Researcher: A methionine on a helix of actophorin, from Lingula unguis, sits at the centre of this site, with lysines close by.

The target sequence is: MSSMSGIKILPNVLEQYEKLQKKHELKYIIFKIGTPEGGKDDVIYVDCAEPSADKSQEEHYDDFLKKLQEKPGEGRYAVFDFDCGDNAVKIVFIAWVPDGIKVKQKMLYASSKEAIKAKLDGIKVYIQASDSSEITEEAVRAKCLEKSYR

The starting minibinder, 70 residues long, is: SIAKKIGINLELLMEEIGYEPLIMFEKNAKEFGVSEKELDDIYAKLWNSANGDKESYQELQKIADEYLNQ

The predicted pose of the binder on its target:
Amino acid sequence: MSSMSGIKILPNVLEQYEKLQKKHELKYIIFKIGTPEGGKDDVIYVDCAEPSADKSQEEHYDDFLKKLQEKPGEGRYAVFDFDCGDNAVKIVFIAWVPDGIKVKQKMLYASSKEAIKAKLDGIKVYIQASDSSEITEEAVRAKCLEKSYR
Amino acid sequence: SIAKKIGINLELLMEEIGYEPLIMFEKNAKEFGVSEKELDDIYAKLWNSANGDKESYQELQKIADEYLNQ
Repeated sequence: MSSMSGIKILPNVLEQYEKLQKKHELKYIIFKIGTPEGGKDDVIYVDCAEPSADKSQEEHYDDFLKKLQEKPGEGRYAVFDFDCGDNAVKIVFIAWVPDGIKVKQKMLYASSKEAIKAKLDGIKVYIQASDSSEITEEAVRAKCLEKSYR
Repeated sequence: SIAKKIGINLELLMEEIGYEPLIMFEKNAKEFGVSEKELDDIYAKLWNSANGDKESYQELQKIADEYLNQ
């Protein structure tokens, strides 16, 4: 029961991630745990994916935060192709698990995090957040700028 | 027995909150007739235990033993 034990991850998750990672066609992707229409079991699937557009990172990130927090009783996973400045772009993974959601939901996201992380190669920054102050653009930029040799 | 399965699921979850033990615990607990209140209490203890709360861990062990000895 090695890498295949755990929650199922729909193939579109990796398909969309490759558009972000390899093709730079997407700025961010938000994933959720749930039963998609017509499904029987909880899976990880794509909630939304935002194409790269000719707008500032601030505009993209503000939209991302709005989408990420749109359902206050639910957690999410997300990746963002984050411009750290000085032509350094890093893929940031966020596990968004607000304090106020049901404990079963917290445990579902905690127990599934390693499964989705294993599918998503090339992530440079990992953030676990339960409060919106931990996922501001400034907070994420600070994580991106931390020296890896530390 | 279902009770024994619940105890086994719970001991696994006390070591690490894994997806399969969590799903099987909930399935077996509901089949056995565990109330939503008791489920919520157990979930809270599991979460607190995973975050280092030793009192919650000890309470979970008592609960698991109770199920294992039915």

How do they meet?

Modeller: All structures and outcomes here are predictions, with no measured affinities behind them. Target Met107 is surrounded by binder Ile17, Leu22, Tyr43, Leu46 and Trp47. Binder Tyr19 lies against target Gly6, Ile7 and Leu108, while binder Glu26 forms a salt bridge with target Lys104. Each candidate mutates the best binder so far, the parent sequence.

Researcher: What happens with p.Leu22Lys in helix 2, together with p.Trp47Phe in helix 3?

Modeller: That candidate ranks far lower. In the parent sequence, Leu22 touches target Met107, and Trp47 covers target Val103, Lys106, Met107 and Ala110. The mutant has no reliable placement. A charge in a nonpolar patch or a smaller ring could each be responsible.

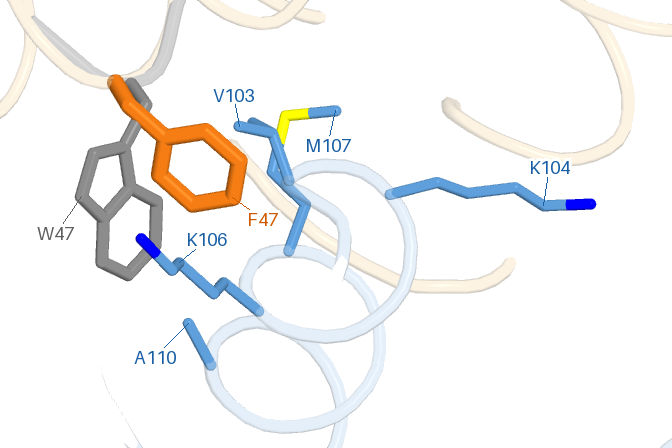
The p.Trp47Phe mutation is overlaid on the earlier pose, old side chain gray and new orange, with target residues including Val103, Lys106, Met107 and Ala110 in blue. The close-ups each come from a single predicted structure, whose polar contacts are dashed; some don't hold up in repeat predictions, and the text doesn't count them.

Researcher: And p.Glu26Lys, in helix 2?

Modeller: It is predicted to diminish binding. Glutamate pairs with target Lys104, and lysine probably turns that attraction into repulsion, though the new pose is uncertain.

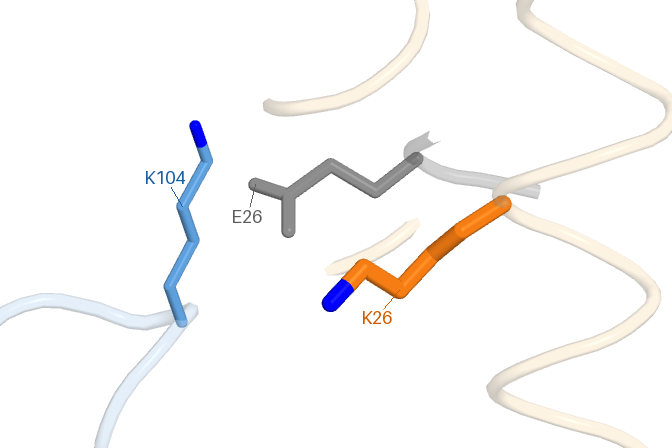
The p.Glu26Lys mutation is shown with target Lys104.

Researcher: What about p.Ile17Glu, in the loop before helix 2?

Modeller: Predicted binding drops sharply. Ile17 rests against target Met107, whereas the glutamate version cannot be placed with confidence. A carboxylate is costly to remove from water, and methionine presumably offers little in return.

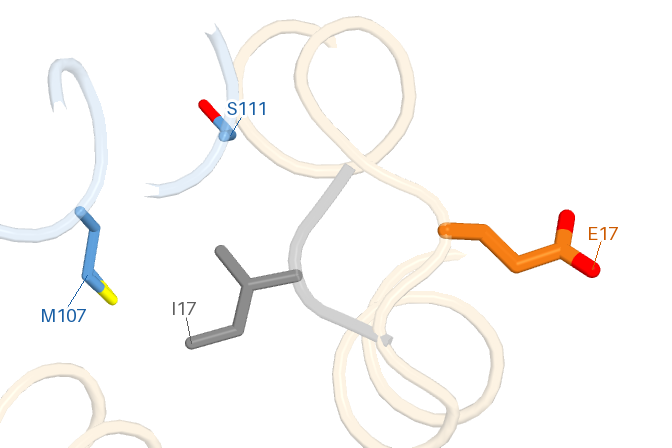
Here p.Ile17Glu is laid onto the earlier pose beside target Met107 and Ser111.

Researcher: How does p.Tyr19Leu, in helix 2, fare alongside p.Trp47Met?

Modeller: The pair ranks much lower. Tyr19 reaches both the target loop at Gly6 and Ile7 and the helical Leu108, while Trp47 spreads over the surface around target Met107. No dependable complex emerges with the replacements. Smaller, flexible side chains may cover these surfaces poorly, but their effects cannot be separated.

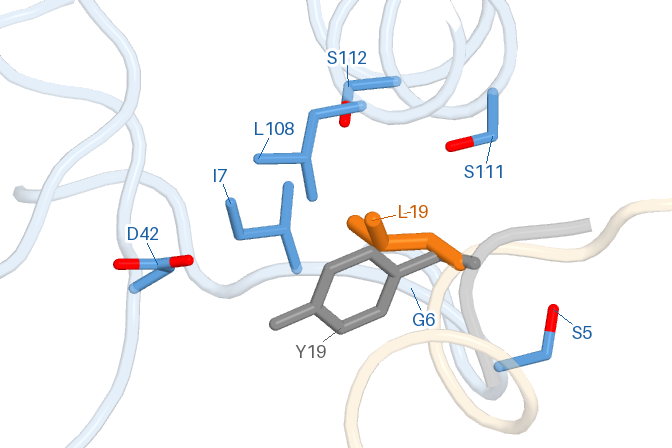
Target residues around p.Tyr19Leu include Gly6, Ile7 and Leu108.

Researcher: What does p.Glu26Arg do?

Modeller: It is predicted to diminish binding greatly. The acid that pairs with target Lys104 is gone, and the binder's position becomes uncertain. Charge repulsion would fit both arginine and lysine here, although the contacts do not explain why arginine costs more.

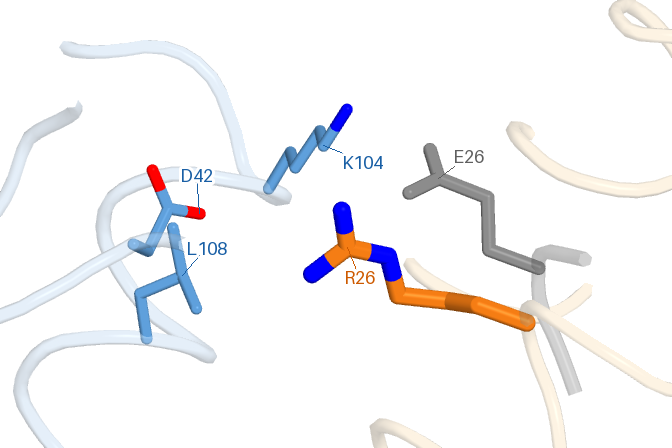
The p.Glu26Arg mutation appears with target Asp42, Lys104 and Leu108.

Researcher: And p.Leu22Ala?

Modeller: This ranks far below the parent sequence. Leucine reaches target Met107, and the alanine version yields no trustworthy pose. Trimming the side chain to a methyl group probably leaves a gap in the nonpolar packing.

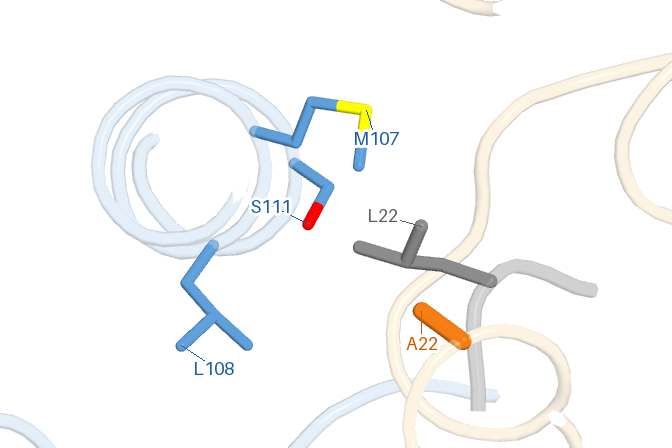
This view shows p.Leu22Ala with target Met107, Leu108 and Ser111.

Researcher: What about p.Ile17Phe?

Modeller: It ranks lower. Phenylalanine keeps isoleucine's contact with target Met107, but binder Trp47 loses its contact with target Ala110. A nonpolar ring seems easier to accommodate than glutamate, yet its bulk may disturb the neighbouring fit.

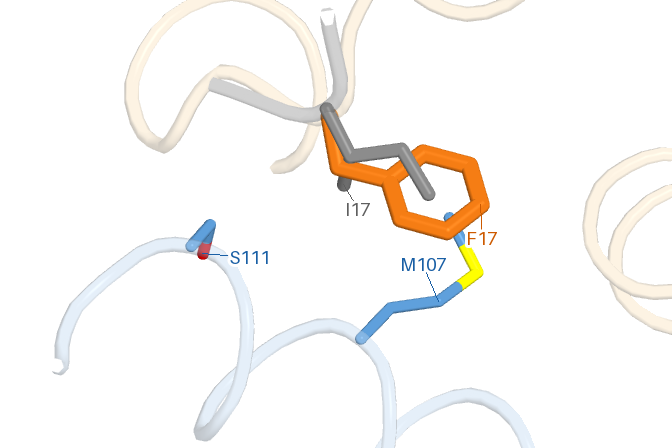
Target Met107 and Ser111 are drawn beside p.Ile17Phe.

Researcher: What comes of p.Gly18Val in the loop, with p.Glu20Asn in helix 2?

Modeller: Together they are predicted to diminish binding substantially. Gly18 only grazes target Ser111, and Glu20 just brushes target Ser5 and Gly6, so the old contacts explain little, and the new arrangement is unresolved. The loop may need a backbone shape that glycine allows, but neither mutation is isolated.

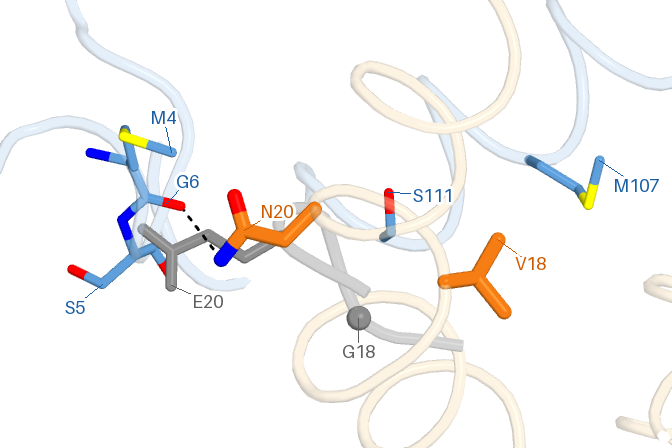
Both p.Gly18Val and p.Glu20Asn are shown, with target residues including Ser5, Gly6 and Ser111.

Researcher: How does p.Tyr19Phe fare?

Modeller: It ranks higher and becomes the parent sequence. The ring still meets target Gly6, Ile7 and Leu108, although binder Leu46 loses contact with target Met107 in this model. Only the hydroxyl is removed, which may suit a largely nonpolar patch while preserving the flat packing surface.

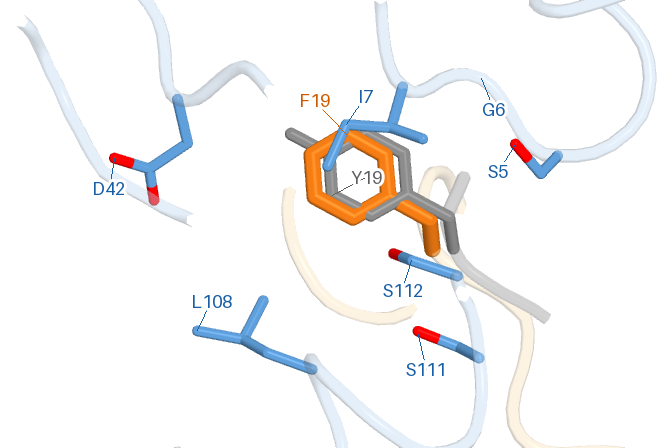
The p.Tyr19Phe mutation is drawn among target residues including Gly6, Ile7, Asp42 and Leu108.

Researcher: And p.Leu22Ile?

Modeller: This mutation is predicted to boost binding, and it is carried forward. Leucine in the current parent sequence touches target Met107 and Leu108, and isoleucine keeps both, while binder Glu20 gains contact with target Ser5. Branching closer to the backbone may adjust the fit without sacrificing nonpolar volume.

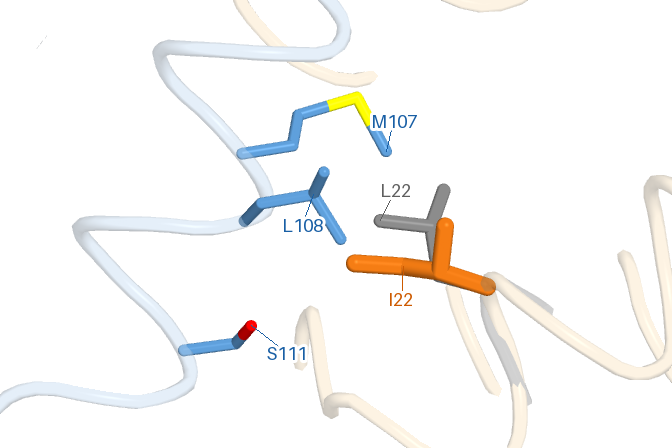
Here p.Leu22Ile appears beside target Met107, Leu108 and Ser111.

Researcher: What happens with p.Tyr43Glu, in helix 3?

Modeller: The candidate ranks far lower. Tyrosine lies across target Val103, Lys104 and Met107, and with glutamate there is no convincing placement. An acid near a lysine might seem attractive, but the ring's packing probably matters more, and much of a lysine side chain is itself hydrocarbon.

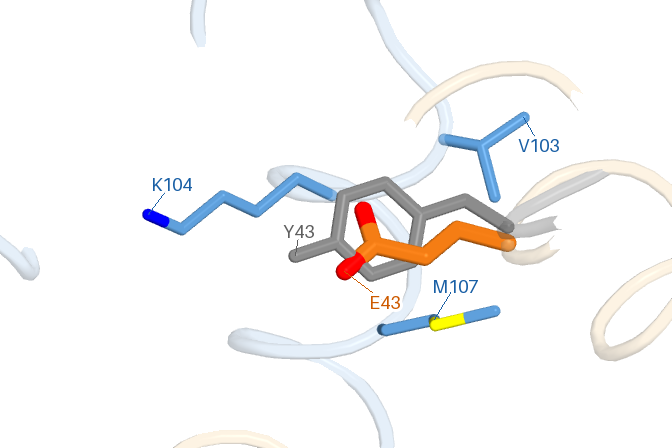
Target Val103, Lys104 and Met107 are shown around p.Tyr43Glu.

Researcher: What about p.Glu26Asp, combined with p.Leu46Val in helix 3?

Modeller: The combination ranks higher, so both enter the parent sequence. Asp26 keeps glutamate's packing and salt bridge with target Lys104. Val46 touches target Met107, as Leu46 does again in the preceding design. Binder Lys30 also comes near target Lys104, a like-charge approach that is apparently tolerated. The shorter side chains may seat the binder more snugly, but neither can take the credit alone.

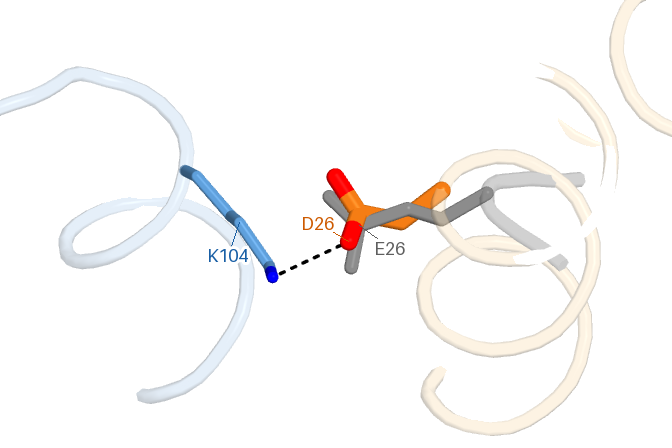
The p.Glu26Asp mutation is shown with target Lys104.

Researcher: And p.Glu38Arg, in helix 3?

Modeller: Predicted binding is essentially unchanged, and Glu38 stays. Neither side chain makes a lasting contact with the target, which probably explains why this charge reversal matters so little.

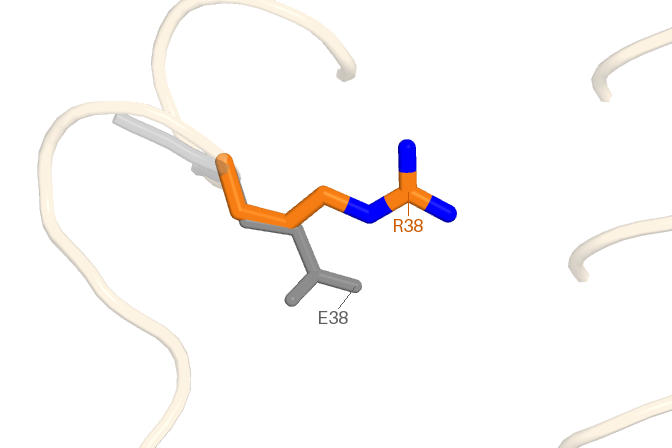
This view shows p.Glu38Arg, with no target residue close enough to draw.

Researcher: What does p.Glu20Asn do when paired with p.Ile22Tyr?

Modeller: That pair is predicted to diminish binding severely. In the parent sequence, Glu20 meets target Ser5, and Ile22 fits against target Lys104, Met107 and Leu108. The candidate's pose is too uncertain to read. Tyrosine may crowd that space, but p.Glu20Asn appears in the earlier low-ranking pair too and could contribute.

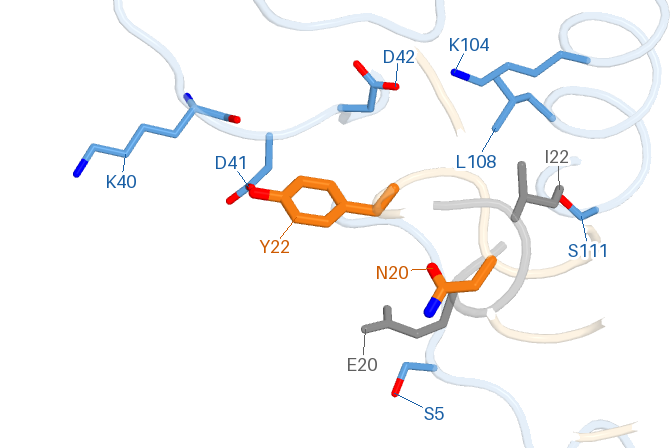
Both p.Ile22Tyr and p.Glu20Asn are overlaid on the earlier pose, with target residues including Ser5, Asp42, Lys104 and Leu108.

Researcher: How about p.Tyr67Phe, in helix 4?

Modeller: It ranks about level and is not kept. Neither ring consistently touches the target, so removing this hydroxyl, unlike the one at binder position 19, presumably leaves the interface alone.

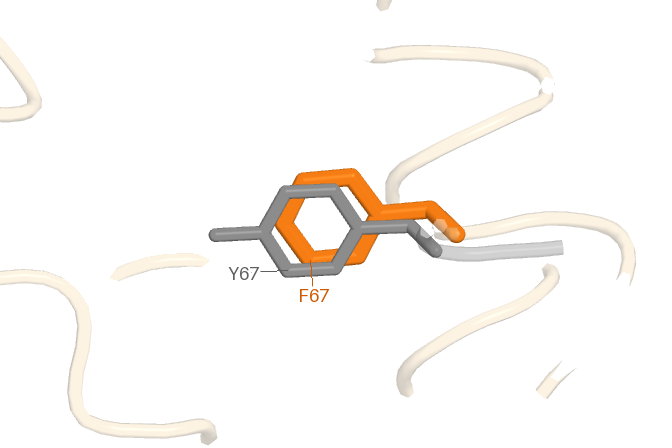
The p.Tyr67Phe mutation is shown, with no target residue near enough to include.

Researcher: And p.Val46Phe?

Modeller: It ranks much lower, so valine stays. Both side chains touch target Met107, and the contacts alone do not explain the drop. Since leucine and valine are both accommodated, a rigid ring may simply be too bulky here.

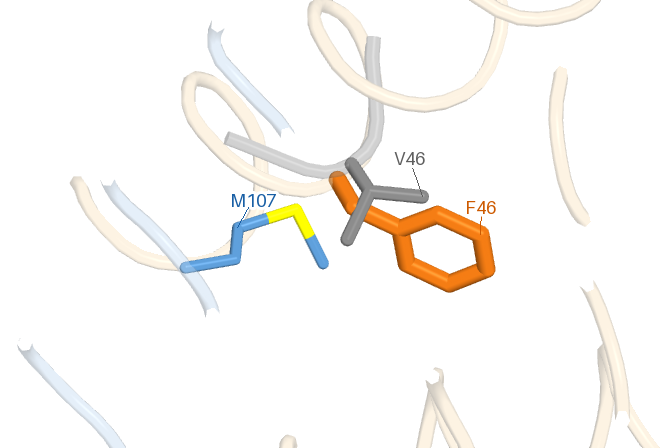
Target Met107 is drawn beside p.Val46Phe.

Researcher: Which design is best overall?

Modeller: The one carrying p.Tyr19Phe, p.Leu22Ile, p.Glu26Asp and p.Leu46Val ranks far higher than the start and has a confidently predicted interface.

Its sequence is: SIAKKIGINLELLMEEIGFEPIIMFDKNAKEFGVSEKELDDIYAKVWNSANGDKESYQELQKIADEYLNQ

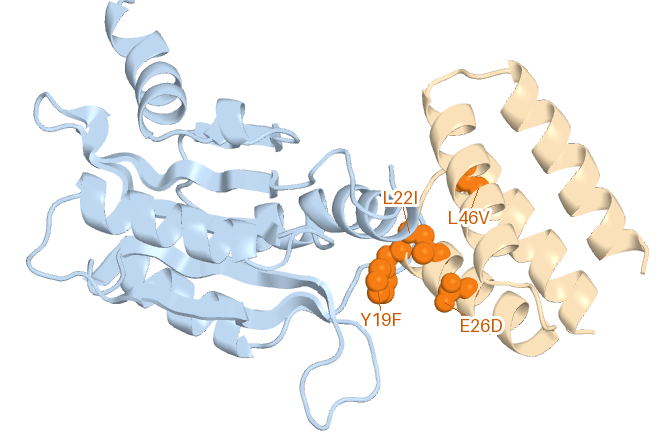
The whole final complex shows the target in pale blue and the binder in pale orange, with side chains that differ from the start as orange spheres.

Researcher: What does this target want from a binder?

Modeller: The predictions favor a close-fitting nonpolar cradle for target Met107, with branched side chains at binder Ile17, Ile22 and Val46 and broad rings at Tyr43 and Trp47, though Trp47 is never changed alone. At binder position 19 they prefer phenylalanine, which in the final complex meets target Ile7, Asp42 and Leu108.

Around that core, they favor an acid at binder position 26 to pair with target Lys104. The final model also has binder Glu36 and Asp40 forming salt bridges with target Lys102, and binder Glu20 touching target Ser5, although their individual contributions are untested.

They disfavor positive charge at binder position 26, acids at 17 or 43, alanine at 22, and phenylalanine at 17 or 46. Lysine or tyrosine at 22 and replacements of Gly18 or Glu20 also look risky, though that evidence comes only from paired mutations. The predicted gains all come from modest changes that preserve a side chain's character and refine its shape.